Biochemist: The target is GGR24_001845, a UPF0235 family protein from Hansschlegelia, or possibly one domain of it. The binder is a nanobody, numbered sequentially rather than by an antibody scheme.

Target: MSDDPPHPFAERDGRVRLRVRVTPRASRETAGAVAVDADGCAFVPVRLTAPPVEGAANAALAAFLARALRLRKSEVVIASGETSRQKTVEFPADSATTERLRRWLEGLG

Starting nanobody: QVQLVESGGGLVQVGGSLRLSCVVSGSISDLGLMGWYRQAPGKRREMVADIWSGGSTNYAGSVKGRFTISRDNAKKTSYLQMNNVKPEDTGVYYCRLYDFKSYWGQGTQVTVSS

Where is the site?

Structural biologist: It spans the target's N-terminal loop, the strands around Phe9, Arg19 and Ala42, and a helix carrying Thr98 and Arg102. Every structure and outcome here is computed, and none is measured.

Biochemist: The first trial is Phe100→Gly in the binder's CDR3. The ring packs against target Pro8, Phe9, Ala10, Arg17, Arg19 and Cys41, and its backbone bonds to Ala42. What would happen to binding?

Structural biologist: It is predicted to weaken greatly, leaving no reliable pose. Glycine probably empties an important patch and loosens the loop.

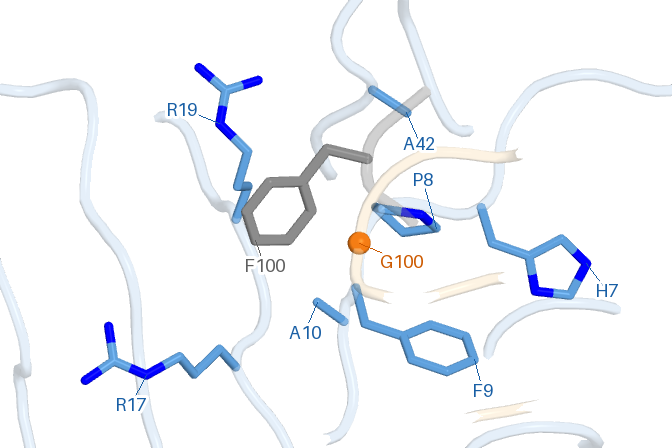
Phe100→Gly overlaid on the earlier pose near target Phe9 and Arg19, with the old side chain gray, the new orange and target residues blue. Throughout, dashed lines are the polar contacts of just the one model drawn; the text follows the consensus of the predictions, so the two can differ.

Biochemist: Try Phe100→Arg with Tyr98→Leu, whose ring rests on target His7. Is the binder less sticky?

Structural biologist: Yes, far less in the prediction, and it cannot be placed confidently. Target Arg17 and Arg19 may repel another arginine, but either substitution could be responsible.

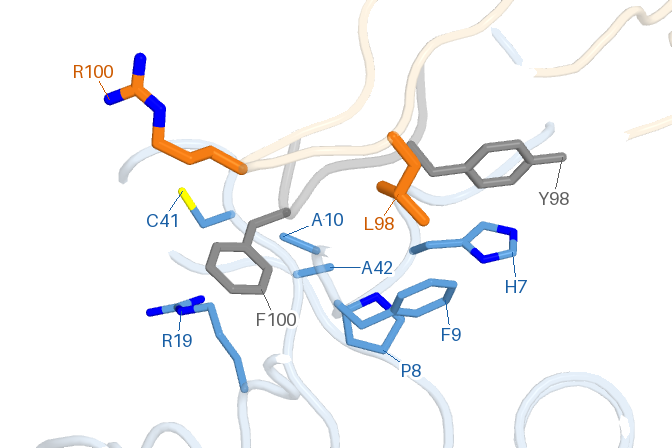
Phe100→Arg and Tyr98→Leu overlaid on the earlier pose near target His7, Phe9 and Arg19.

Biochemist: Does Phe100→Leu, on that same patch, leave binding intact?

Structural biologist: No, it impairs predicted binding. Leucine keeps only target Phe9 and Arg19, although binder Trp104 gains a hydrogen bond to target Asp4. A greasy side chain without a broad, flat face seems insufficient.

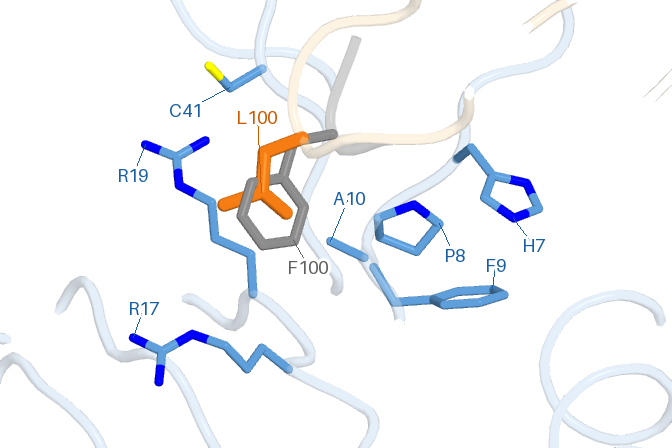
Phe100→Leu near target Phe9, Arg17 and Arg19.

Biochemist: Binder Asp30, in CDR1, lies near the like charge of target Asp13. How does Asp30→Asn affect the bound state?

Structural biologist: The modelled state is about as stable. Asparagine hydrogen-bonds to Asp13, and binder Phe100 adds a backbone bond to target Phe9. The repulsion apparently costs little, and the starting design stays.

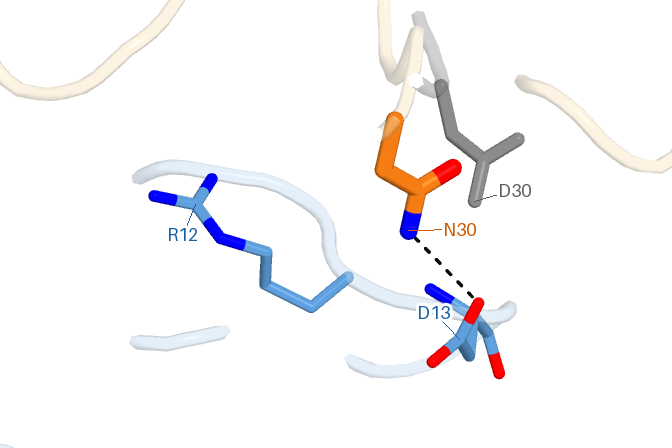
Asp30→Asn beside target Arg12 and Asp13.

Biochemist: Binder Ser53, in CDR2, hydrogen-bonds to target Glu11, and binder Arg96 to the backbone of target Pro5. Good or bad: Ser53→Asn with Arg96→Ser?

Structural biologist: Very bad for predicted binding, with no trustworthy pose. Two polar attachments may be disturbed at once, and their effects cannot be separated.

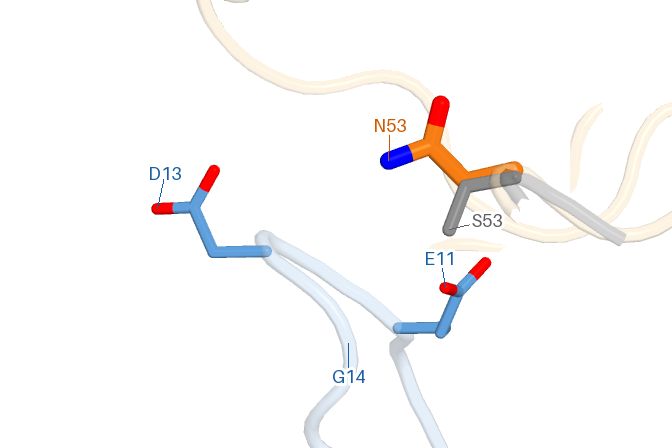
Ser53→Asn overlaid on the earlier pose near target Glu11, Asp13 and Gly14.

Biochemist: Back at the ring against target Phe9 and the arginines, does Phe100→Tyr make a better or worse binder?

Structural biologist: A better one, as predicted, and it becomes the current lead. Tyrosine keeps the packing except at Pro8, and its backbone bonds to both Phe9 and Ala42. A polar-tipped ring may suit the arginines, though no specific hydroxyl contact explains the gain.

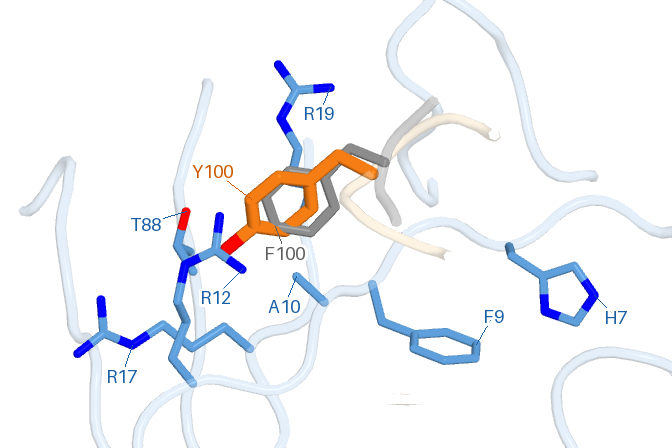
Phe100→Tyr among target Phe9, Ala10, Arg17 and Arg19.

Biochemist: Suppose Tyr100→Thr replaces that ring on the strands. What happens?

Structural biologist: Binding is expected to weaken. Threonine only grazes target His7 and Ala10, and new hydrogen bonds from binder Ser53 and Trp104 do not compensate. A hydroxyl apparently cannot replace the ring's surface.

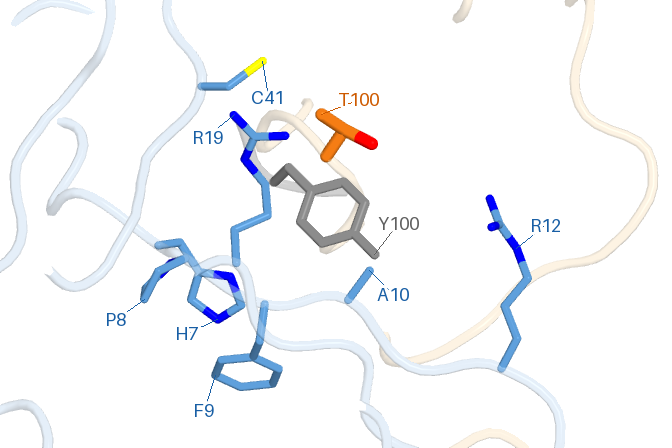
Tyr100→Thr near target His7, Phe9 and Ala10.

Biochemist: Binder Gly32 just brushes target Glu11, and binder Tyr98 lies on target His7. With Gly32→Asn and Tyr98→Thr, does stickiness fall?

Structural biologist: Yes, steeply in the prediction, and no dependable pose emerges. Asparagine might strain CDR1, or threonine might fit His7 poorly; neither is tested alone.

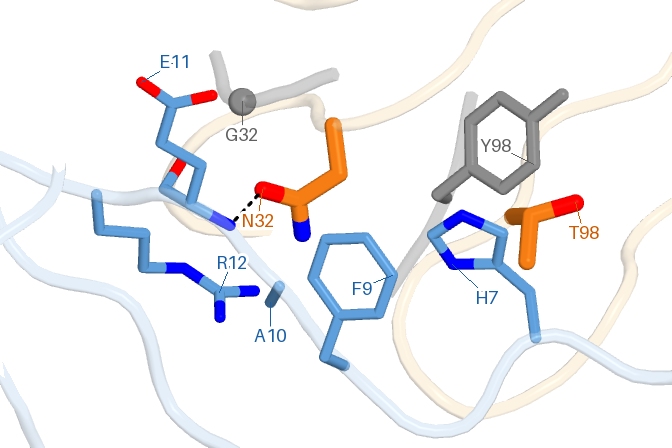
Gly32→Asn and Tyr98→Thr near target His7 and Glu11.

Biochemist: Binder Leu33 packs on target Phe9 and bonds through its backbone to Glu11. Does binding survive Leu33→Phe with Tyr100→Val, at the ring covering the strands?

Structural biologist: No, it is predicted to suffer badly, and the pose is uncertain. That fits the other losses of the ring, though Phe33 may also crowd the interface.

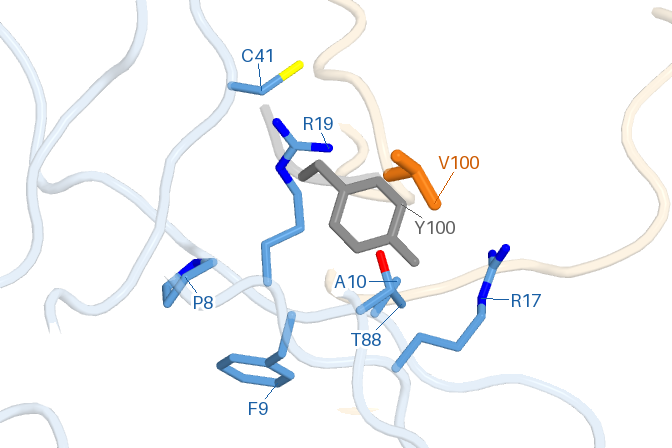
Tyr100→Val near target Phe9, Arg17 and Arg19.

Biochemist: Next are Tyr98→Lys, against target His7, and Asp99→Glu, at a salt bridge with target Arg12. What is the impact on the bound state?

Structural biologist: It is strongly destabilised in the model. Lysine still touches His7 and glutamate keeps the bridge, while binder Leu33 loses its bond to target Glu11 and binder Tyr100 gains contacts. These changes do not explain so large a drop.

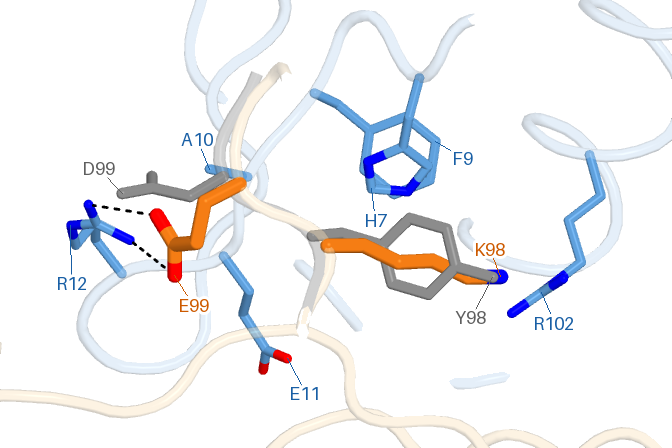
Tyr98→Lys and Asp99→Glu near target His7 and Arg12.

Biochemist: Binder Ser56 touches Ser95 on the target's helix. Is Ser56→Thr good or bad together with Tyr98→Asp, again at target His7?

Structural biologist: Good for predicted binding, so both enter the current lead. Thr56 still touches Ser95, while Asp98 packs on His7 and hydrogen-bonds to it. Binder Arg96 also reaches His7, though Leu33 loses its Glu11 bond. A carboxylate plausibly suits histidine, but the credit belongs to the pair.

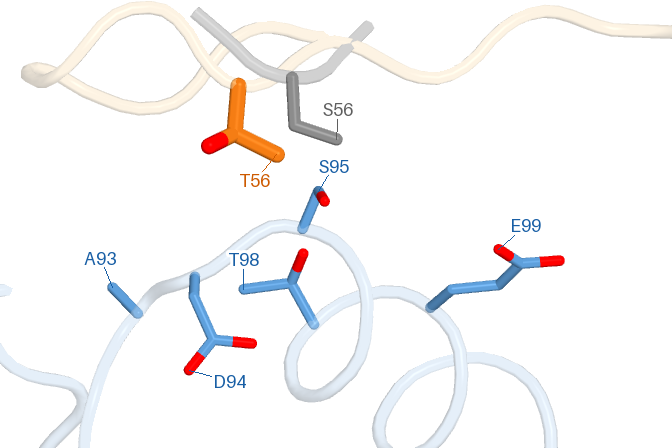
Ser56→Thr beside target Ser95, Thr98 and Glu99.

Biochemist: Asp98→Pro replaces that hydrogen-bonding partner of target His7. Better or worse?

Structural biologist: Predicted binding stays comparable, and Asp98 is kept. Proline packs on His7 without the bond. Binder Leu33 regains its bond to target Glu11, while Tyr100 loses its bond to target Phe9. The aspartate's hydrogen bond therefore looks dispensable.

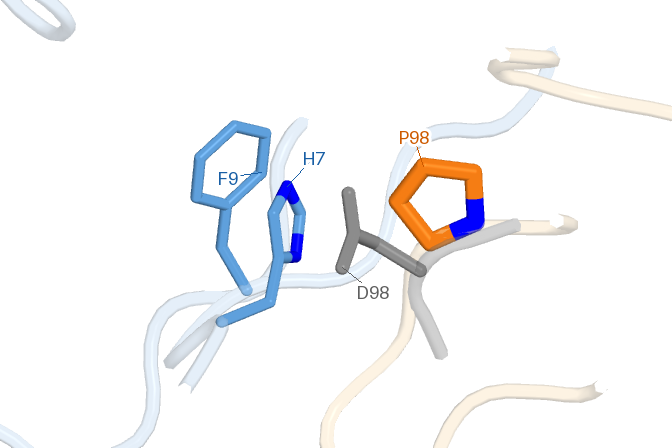
Asp98→Pro beside target His7 and Phe9.

Biochemist: Binder Trp52, in CDR2, packs on target Phe9, Glu11, Val16 and Thr98. What would Trp52→Met do?

Structural biologist: It is predicted to improve binding and joins the current lead. Methionine keeps Glu11 and Thr98, trading the others for Gly14, Ala93 and Asp94. Binder Leu33 recovers its Glu11 bond, although binder Asp50 loses a salt bridge to target Arg102. A flexible chain may fit between strand and helix more easily than a rigid ring.

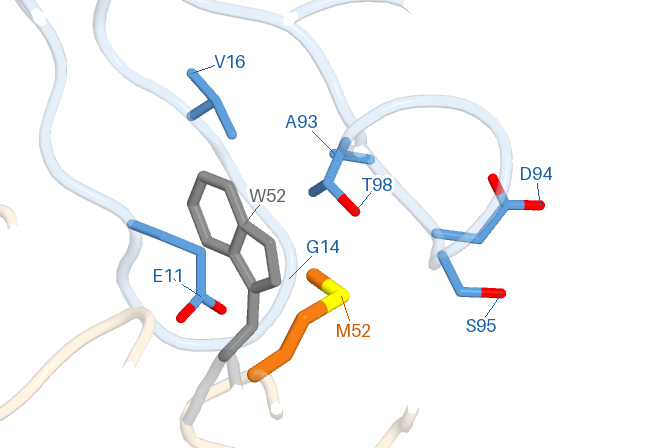
Trp52→Met among target Glu11, Gly14, Ala93 and Thr98.

Biochemist: Binder Ser53 now hydrogen-bonds to target Glu11 and the backbone of Asp13. Is Ser53→Val less sticky?

Structural biologist: Yes, much less, as computed. Only a backbone bond to Glu11 remains, the pose shifts, and binder Leu33 lets go of target Phe9 and Glu11. The hydroxyl probably helps hold this particular arrangement.

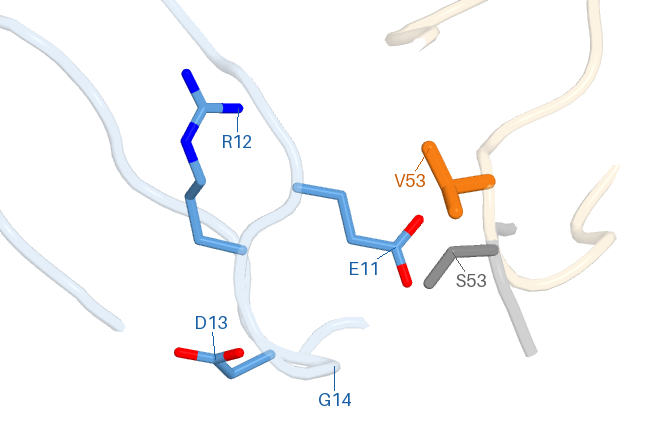
Ser53→Val near target Glu11 and Asp13.

Biochemist: Now Ser53→Val, at those same bonds, comes with Asp99→Met and Ser102→Arg. Binder Asp99 bridges to target Arg12, and binder Ser102 touches target Pro6 and bonds to the His7 backbone. Is binding intact?

Structural biologist: Yes, and it is predicted to improve, so all three enter the current lead. The pose shifts here too. Val53 packs on Glu11, Met99 only skims the target, and the new arginine bonds to the backbones of target Asp4 and Pro5. Binder Asp30 takes over the Arg12 bridge, and binder Leu31 pairs backbones with Glu11. Since valine alone is harmful, one or both companions probably support an arrangement that tolerates it.

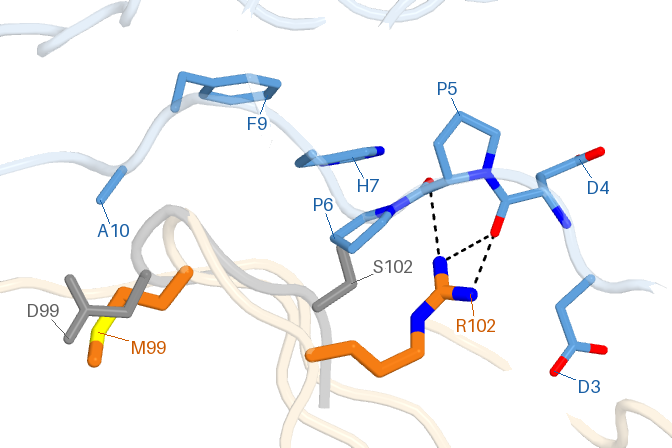
Ser102→Arg and Asp99→Met near target Asp4, Pro5, Pro6 and His7.

Biochemist: Binder Val53 lies against target Glu11. How does Val53→Arg affect the bound state?

Structural biologist: It is predicted to be greatly destabilised, with no credible pose. Despite the nearby acids, arginine may simply be too long for this spot.

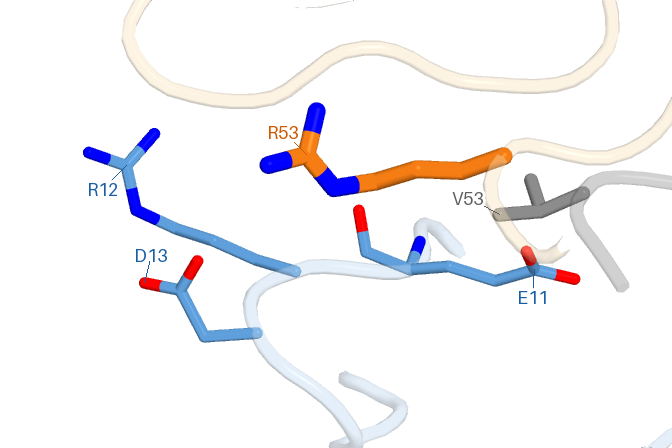
Val53→Arg overlaid on the earlier pose near target Glu11, Arg12 and Asp13.

Biochemist: Binder Ser29, in CDR1, scarcely reaches target Glu11 and Arg12. Good or bad: Ser29→Trp?

Structural biologist: Bad for predicted binding. Tryptophan makes the same faint contacts, and binder Thr56 loses its packing on target Glu99. The bulk seems to buy nothing, though the cause of the loss is unclear.

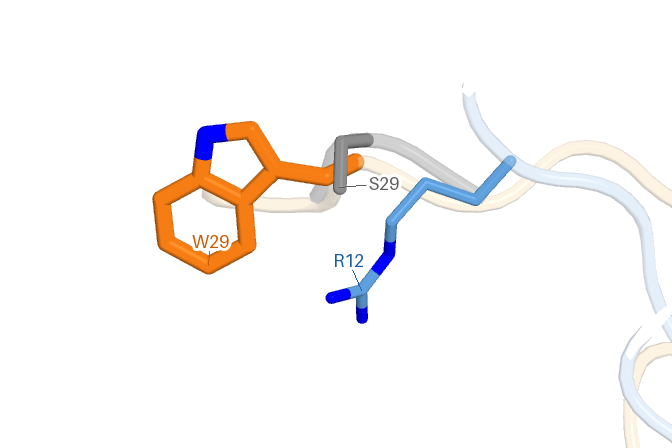
Ser29→Trp beside target Arg12.

Biochemist: Which design is best overall?

Structural biologist: The one carrying Trp52→Met, Ser53→Val, Ser56→Thr, Tyr98→Asp, Asp99→Met, Phe100→Tyr and Ser102→Arg. It is predicted to bind far better than the start, with a confidently modelled interface.

Final nanobody: QVQLVESGGGLVQVGGSLRLSCVVSGSISDLGLMGWYRQAPGKRREMVADIMVGGTTNYAGSVKGRFTISRDNAKKTSYLQMNNVKPEDTGVYYCRLDMYKRYWGQGTQVTVSS

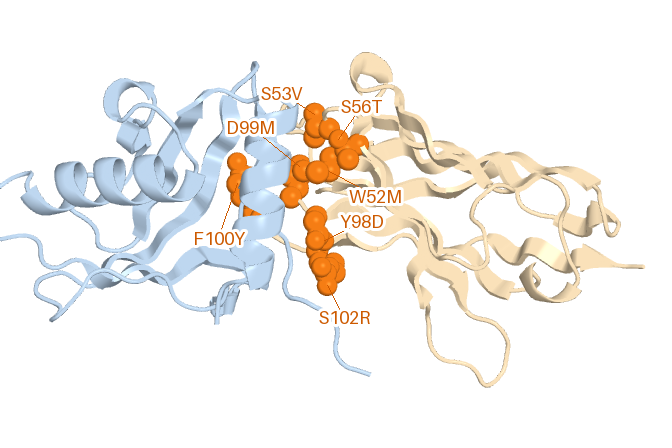
The final complex, with the target pale blue, the binder pale orange and side chains that differ from the start as orange spheres.

Biochemist: What does this target want from a binder?

Structural biologist: Most clearly, the predictions favor an aromatic ring at binder position 100, preferably tyrosine, over target Phe9, Ala10, Arg17 and Arg19, with a backbone bond to Ala42. They also favor flexible methionine at 52, which ends up against the helix.

Other preferences come from combinations. Binder Asp98, for which proline serves comparably, and binder Arg102 engage the N-terminal loop, while binder Thr56 hydrogen-bonds to target Glu99. The acidic binder residues Asp30 and Asp50 pair with target Arg12 and Arg102, respectively. Binder position 53 seems to need a compact side chain beside Glu11: serine in the earlier pose, or valine when accompanied by the substitutions at 99 and 102.

The predictions argue against removing the ring at 100, placing arginine at 53, or adding tryptophan at 29.